The target is a response regulator receiver domain-containing protein.

Target sequence: MRCLLIDDSPRYLRAARALLEREGVAVVGMAQTGEEALARVAELRPDVTLVDINLSGESGFDLARRLTSGQHHDGRPQVILISSHSADDFEDLIESSPAAGFLDKSNLSAAAIASLVGAD

Starting minibinder sequence: SLNISRREFERLIARLKLEFHIFIEEKKENQGMSEEEADKEYEKFDKLVERIREIYLRMEREQNQ

Predicted starting complex, target first:
């Protein structure tokens, strides 16, 4: 599984990459802004993209819509929204989002990602 | 009684793992910890987590008896 991480915290990005790689997920790239994220997705074609809801300059909900609206791949890239807050704080926005799932940033794991993208 | 469900336990473990990764990666970035030193700390931490999990699972089984 090839994963892209989008978060404006370098501290979180370094820790999340180390955690996921130790659990067998290839972190193929990272980005801190929506524009970097779009360029990286086009370049790297990840299987899944984790998008922080609270990005500077653009909402992660808006970025998720942009990432999932294109026909640049044979399949649409799967997006997981991540947040420091519980899903209850964003229930309506999550339900209307094309993202494959939502994850509390403190509960990050390879198993959580696999569960949300339907690795059946 | 444990007072913690298995799901709650796994969430606490995931949070502990992330906090430990933040701690170690900051040492690599800011305090000159080598990759080799970090790998040793991660291995020790993995063993600790497995012991904690074993204890939880044993207590869970005993509660069900």
């Amino acid at each position: 599984m090839r994963c892209l991480l989008i978060d404006d915290s370098p501290r979180y990005l370094r820790a999340a990459r180390a955690l996921l790689e130790r659990e067998g997920v290839a972190v193929v790239g990272m980005a801190q802004t929506g524009e970097e994220a779009l360029a990286r997705v086009a370049e790297l074609r990840p299987d899944v993209t984790l998008v922080d809801i609270n990005l500077s300059g653009e909402s992660g909900f808006d970025l998720a819509r942009r990432l999932t609206s294109g026909q640049h791949h044979d399949g649409r890239p799967q997006v997981i929204l991540i947040s420091s807050h519980s899903a209850d704080d964003f229930e309506d926005l999550i339900e209307s989002s094309p993202a494959a799932g939502f994850l509390d940033k403190s509960n990050l794991s390879a198993a959580a990602i696999a569960s949300l993208v339907g690795a059946d | 009684s444990l007072n913690i469900s298995r799901r709650e336990f796994e969430r606490l473990i995931a949070r502990l793992k992330l906090e430990f990764h933040i701690f170690i990666e900051e040492k690599k970035e800011n305090q000159g910890m080598s990759e080799e030193e970090a790998d040793k700390e991660y291995e020790k931490f993995d063993k600790l987590v497995e012991r904690i999990r074993e204890i939880y699972l044993r207590m869970e089984r005993e509660q069900n008896q």

All structures and binding effects described here are predicted by computation, not measured.

The first variant, with His21→Ala and Ile22→Tyr in the binder's first helix, scores above the starting design. His21 lies against the target's helical Ala15, Ala18 and Leu19, whereas alanine keeps only Ala15. Tyr22 retains isoleucine's contacts with target Arg11 and Ala15 and adds Tyr12. The broader ring may cover this patch better, though either replacement could account for the gain. This variant becomes the reference, the design that later variants are built on and compared with.

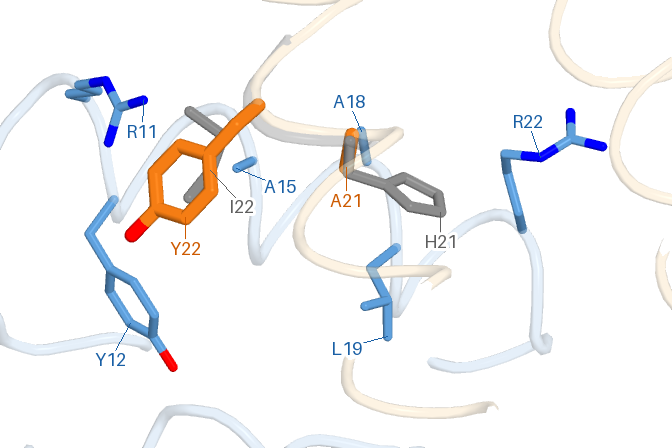
His21→Ala and Ile22→Tyr near target Arg11, Tyr12 and Ala15, with old side chains gray, new ones orange and target residues blue. Here and below, any dashes link polar atoms that lie close in one sampled model; the text counts only contacts that most of the models share.

With Glu26→Asp in the first helix and Asp46→Glu in the second, computed binding goes up. Both acids keep their salt bridges, to target Arg11 and Arg22 respectively. Two more bridges appear, from binder Glu29 to target Arg14 and from binder Asp39 to target Arg22. The altered side-chain lengths may let the binder's acids line up better with these arginines. Both replacements join the reference.

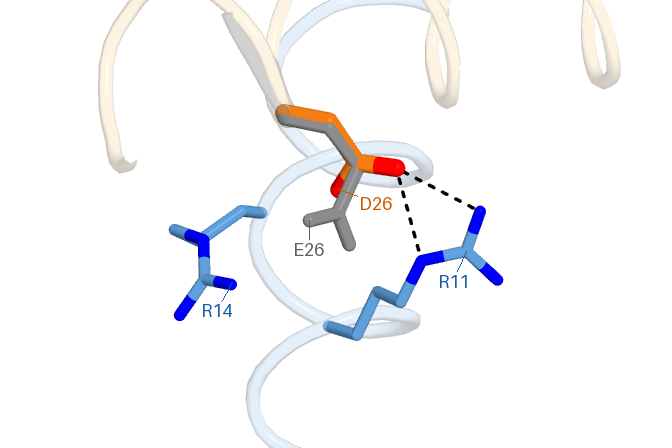
Glu26→Asp beside target Arg11 and Arg14.

Ala21→Glu with Tyr22→Asn is predicted to be strongly deleterious. The binder can no longer be placed reliably, so the new contacts are unknown. Plausibly, a charge suits the nonpolar surface around target Ala15 poorly, and asparagine cannot cover what the ring did. The reference stands.

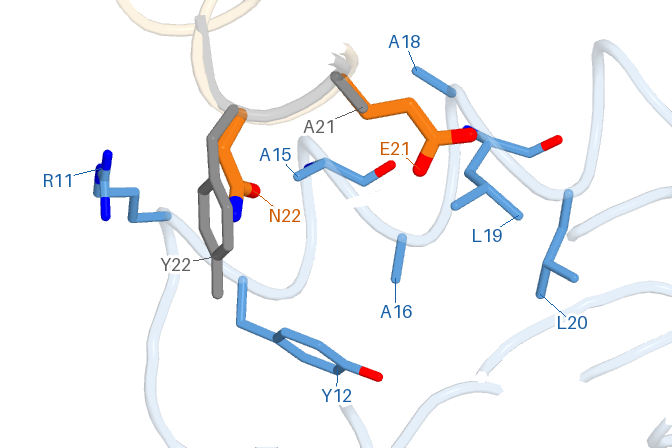
Ala21→Glu and Tyr22→Asn overlaid on the reference pose, near target Tyr12, Ala15 and Leu19.

Glu25→Asp and Tyr42→Asn together score far below the reference and are not kept. In the reference, Glu25 rests against target Arg14 and Ala18, and Tyr42, on the second helix, against target Arg22. Both replacements shorten the side chain and may give up that packing, but no dependable pose emerges to show it.

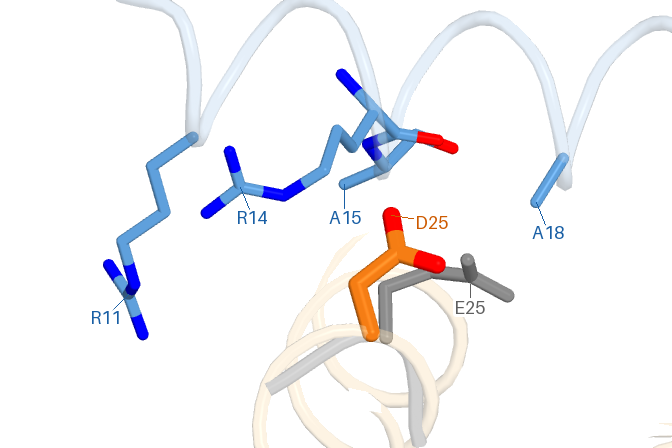
Glu25→Asp overlaid on the reference pose, near target Arg14 and Ala18.

Combining binder Arg11→Ser with Asp26→Tyr is predicted to destabilize the complex greatly. The binder's Arg11 normally meets Asn107 in a target loop, while Asp26 pairs with the target's own Arg11. The variant sits differently, with Ser11 just grazing target Arg22 and Tyr26 grazing target Ser84. Losing both original contacts may unseat the helix, and neither replacement is kept.

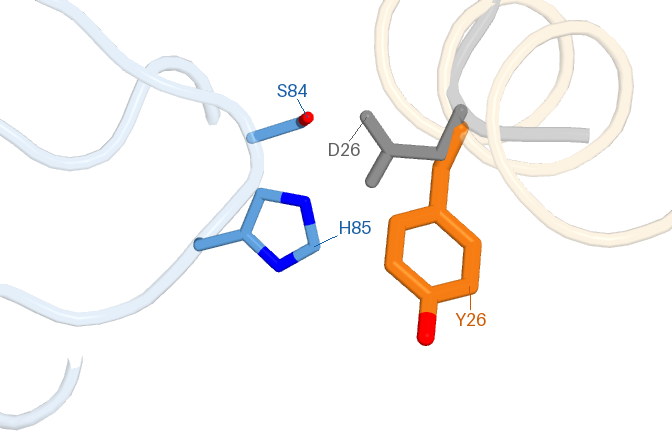
Asp26→Tyr near target Ser84 and His85, with the old binder overlaid on the new pose.

Asp39→Glu with Val49→Ile, both in the second helix, is predicted to be neutral. Either acid at 39 bridges to target Arg22, and neither residue at 49 touches the target consistently. Position 39 seems to accept a longer acid, but the reference stays as it is.

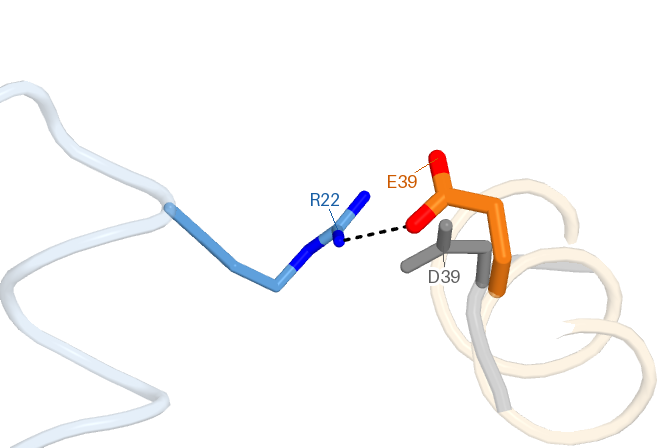
Asp39→Glu beside target Arg22.

For Lys17→Met with Asp26→Tyr, computed binding goes down sharply. Two salt bridges disappear, Lys17 to target Glu23 and Asp26 to target Arg11. The binder adopts another pose, where Met17 only brushes target Ala15 and Tyr26 has no lasting partner. These charge pairs probably help hold the first helix in register, and the reference retains them.

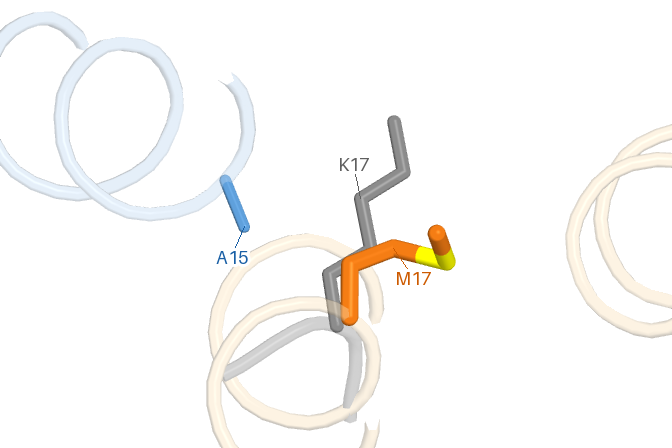
Lys17→Met near target Ala15, with the old binder overlaid on the new pose.

The variant with Arg15→Phe and Leu18→Pro scores far below the reference and is set aside. Arg15 ordinarily hydrogen-bonds to Ser106 and Asn107 in the target loop, and Leu18 nestles among target Tyr12, Leu19 and Ser106. The variant's placement is uncertain. Phenylalanine's side chain cannot donate hydrogen bonds, and proline tends to break a helix, so either could be responsible.

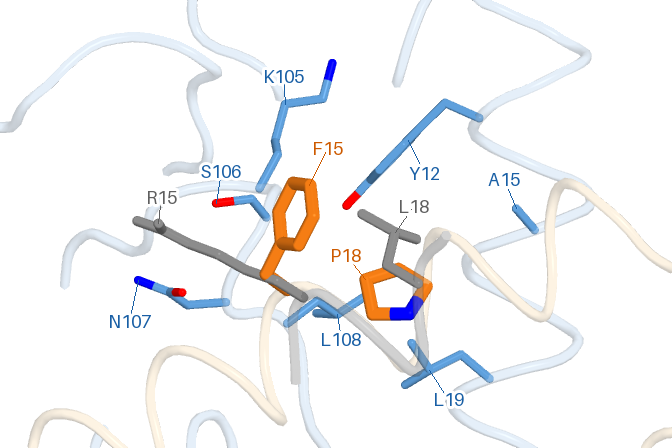
Arg15→Phe and Leu18→Pro near target Tyr12, Leu19, Ser106 and Asn107.

Arg15→Ile with Glu29→Arg is predicted to be highly deleterious, and it too is dropped. No trustworthy pose is found. A nonpolar side chain again replaces the arginine at the polar target loop, while the acid that paired with target Arg14 becomes a like charge that could repel it.

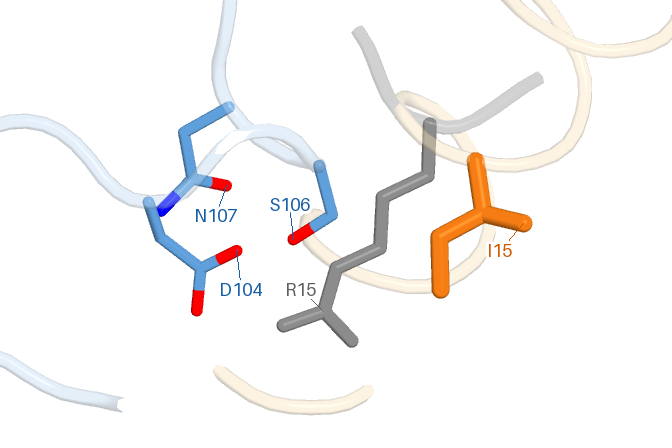
Arg15→Ile near target Asp104, Ser106 and Asn107.

Introducing Ile4→Met and Tyr42→Arg sends computed binding far down. Position 4, in a binder loop, makes no regular target contact either way. Arg42 still lies against target Arg22, but now puts two positive charges close together, and the bridges from binder Glu29 and Asp39 are lost. The contacts point to position 42 as the likelier cause. The reference is unchanged.

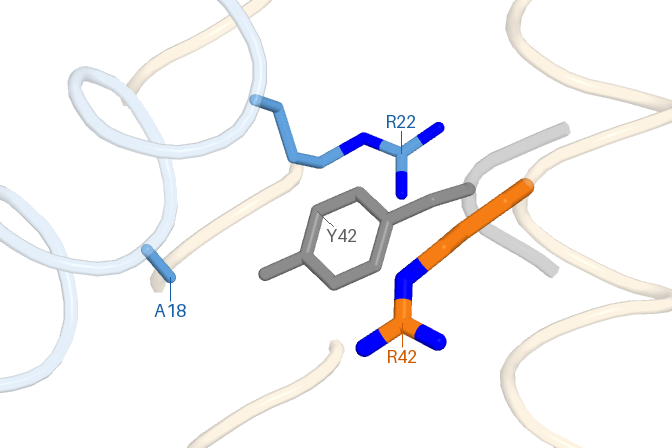
Tyr42→Arg beside target Ala18 and Arg22.

Tyr42→Arg paired with Glu43→Arg is predicted to destabilize the complex severely. Arg42 again crowds target Arg22 with like charge, and the same two bridges vanish. Glu43 only skims that target arginine, and Arg43 makes no persistent contact. Extra positive charge appears unwelcome here, and the pair is discarded.

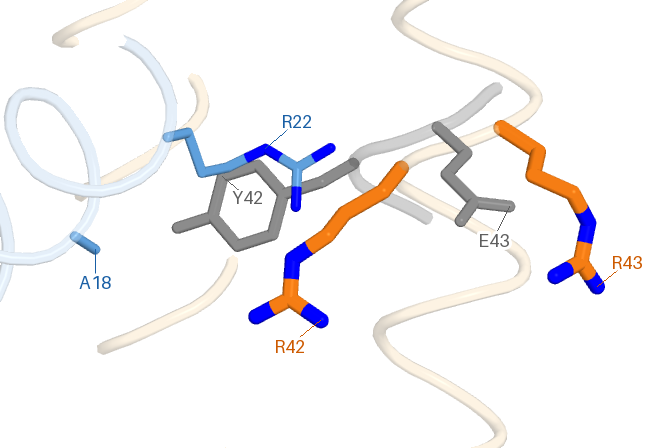
Tyr42→Arg and Glu43→Arg near target Ala18 and Arg22.

Glu25→Met with Asp26→Tyr scores far below the reference and is not adopted. Met25 keeps target Arg14 and trades Ala18 for Ala15, while binder Lys17 and Leu18 gain contacts with target Leu19 and Ala15, respectively. However, Tyr26 loses hold of target Arg11, and binder Glu29 stops packing against target Arg14. The added nonpolar contacts apparently do not make up for these losses.

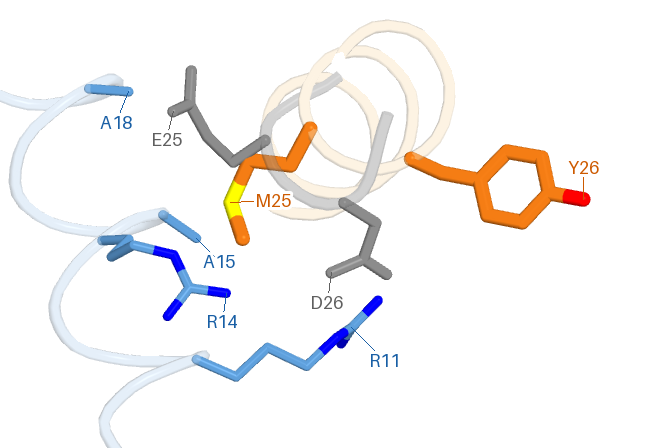
Glu25→Met and Asp26→Tyr near target Arg11, Arg14, Ala15 and Ala18.

With Ala21→Met and Asp26→Tyr, computed binding goes down steeply, so the reference holds. The binder has no well-defined position. Methionine might crowd target Ala15, although the starting design accommodated histidine there. Every variant carrying Tyr26 has fared badly whatever its partner replacement, which suggests that the bridge to target Arg11 matters.

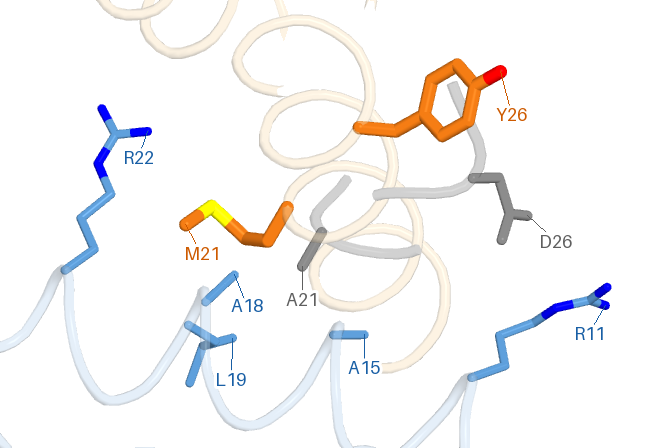
Ala21→Met and Asp26→Tyr near target Arg11, Ala15 and Leu19.

Leu16→Ile with Tyr42→Arg is predicted to be deleterious and is left out. Neither residue at 16, in the first helix, engages the target steadily. Arg42 once more faces the like charge of target Arg22, and binder Glu29 and Asp39 lose their bridges. The contacts do not explain why this drop is smaller than for the other Arg42 variants.

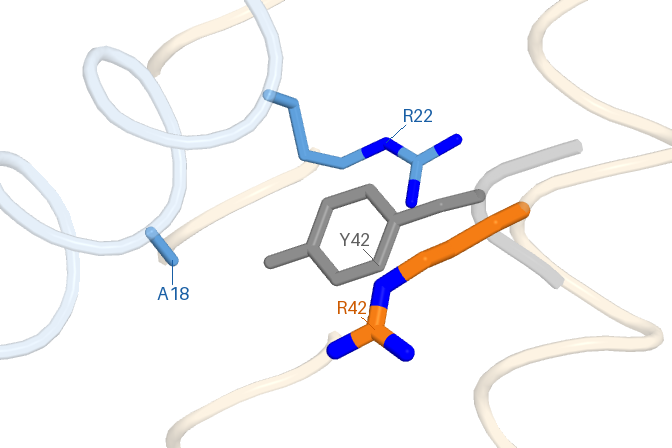
Tyr42→Arg near target Ala18 and Arg22.

Leu18→Val with Glu29→Gln is predicted to be neutral, leaving the reference in place. Val18 gives up target Tyr12, keeps Leu19 and Ser106, and gains the loop's Asn107 and Leu108. Gln29 still rests on target Arg14, without the salt bridge. Binder Glu25 picks up target Ala15, and binder Arg15 loses its packing on target Ser106. Both replacements may be tolerated, or a gain from one may offset a loss from the other.

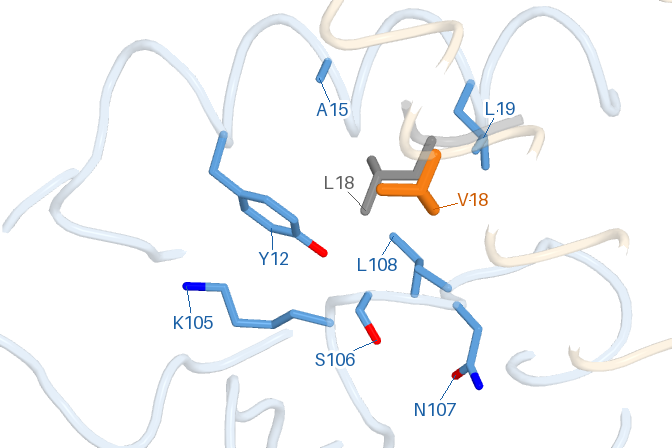
Leu18→Val among target Tyr12, Leu19 and Ser106 to Leu108.

Tyr42→Lys with Glu43→Gln is predicted to be strongly deleterious and is not kept. Lys42 still contacts target Arg22, Gln43 loses glutamate's faint touch there, and the bridges from binder Glu29 and Asp39 disappear again. Since asparagine, arginine and lysine at 42 all accompany losses, the common factor may be the missing aromatic ring, with positive charge a possible further cost.

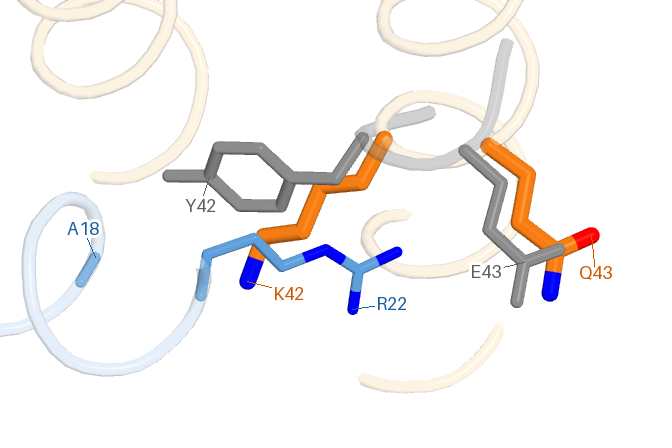
Tyr42→Lys and Glu43→Gln near target Ala18 and Arg22.

The best design overall is the second variant, carrying His21→Ala, Ile22→Tyr, Glu26→Asp and Asp46→Glu. It scores far above the starting design, and its interface is predicted with confidence.

Final sequence: SLNISRREFERLIARLKLEFAYFIEDKKENQGMSEEEADKEYEKFEKLVERIREIYLRMEREQNQ

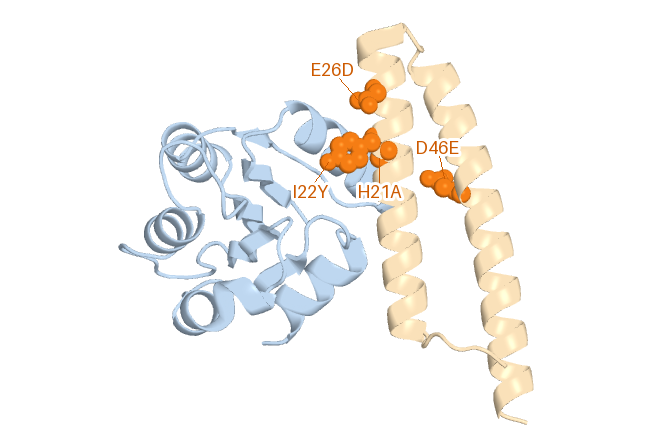
The whole final complex, with the target pale blue, the binder pale orange and side chains that differ from the start as orange spheres.

The predictions favor a binder that covers the nonpolar face of the target's helix and meets its charges with opposite ones. At the center, they favor an aliphatic residue at binder position 18, alanine at 21 and tyrosine at 22, spanning target Tyr12, Ala15 and Leu19, with Glu25 against target Arg14 and Ala18. Binder Arg11, Ala14 and the hydrogen-bonding Arg15 hold the target loop at Ser106 and Asn107, and binder Lys17 pairs with target Glu23.

For the target's arginines, the predictions favor binder Asp26 at Arg11, Glu29 (or perhaps glutamine) at Arg14, and Tyr42 with acids at 39 and 46 around Arg22. They disfavor positive charge facing these arginines, tyrosine in place of Asp26, loss of either tyrosine ring, a nonpolar residue at 15 and proline in the binding helix. Because replacements always come in pairs, the case is firmest at binder positions 26 and 42, where the same outcome recurs with different partners.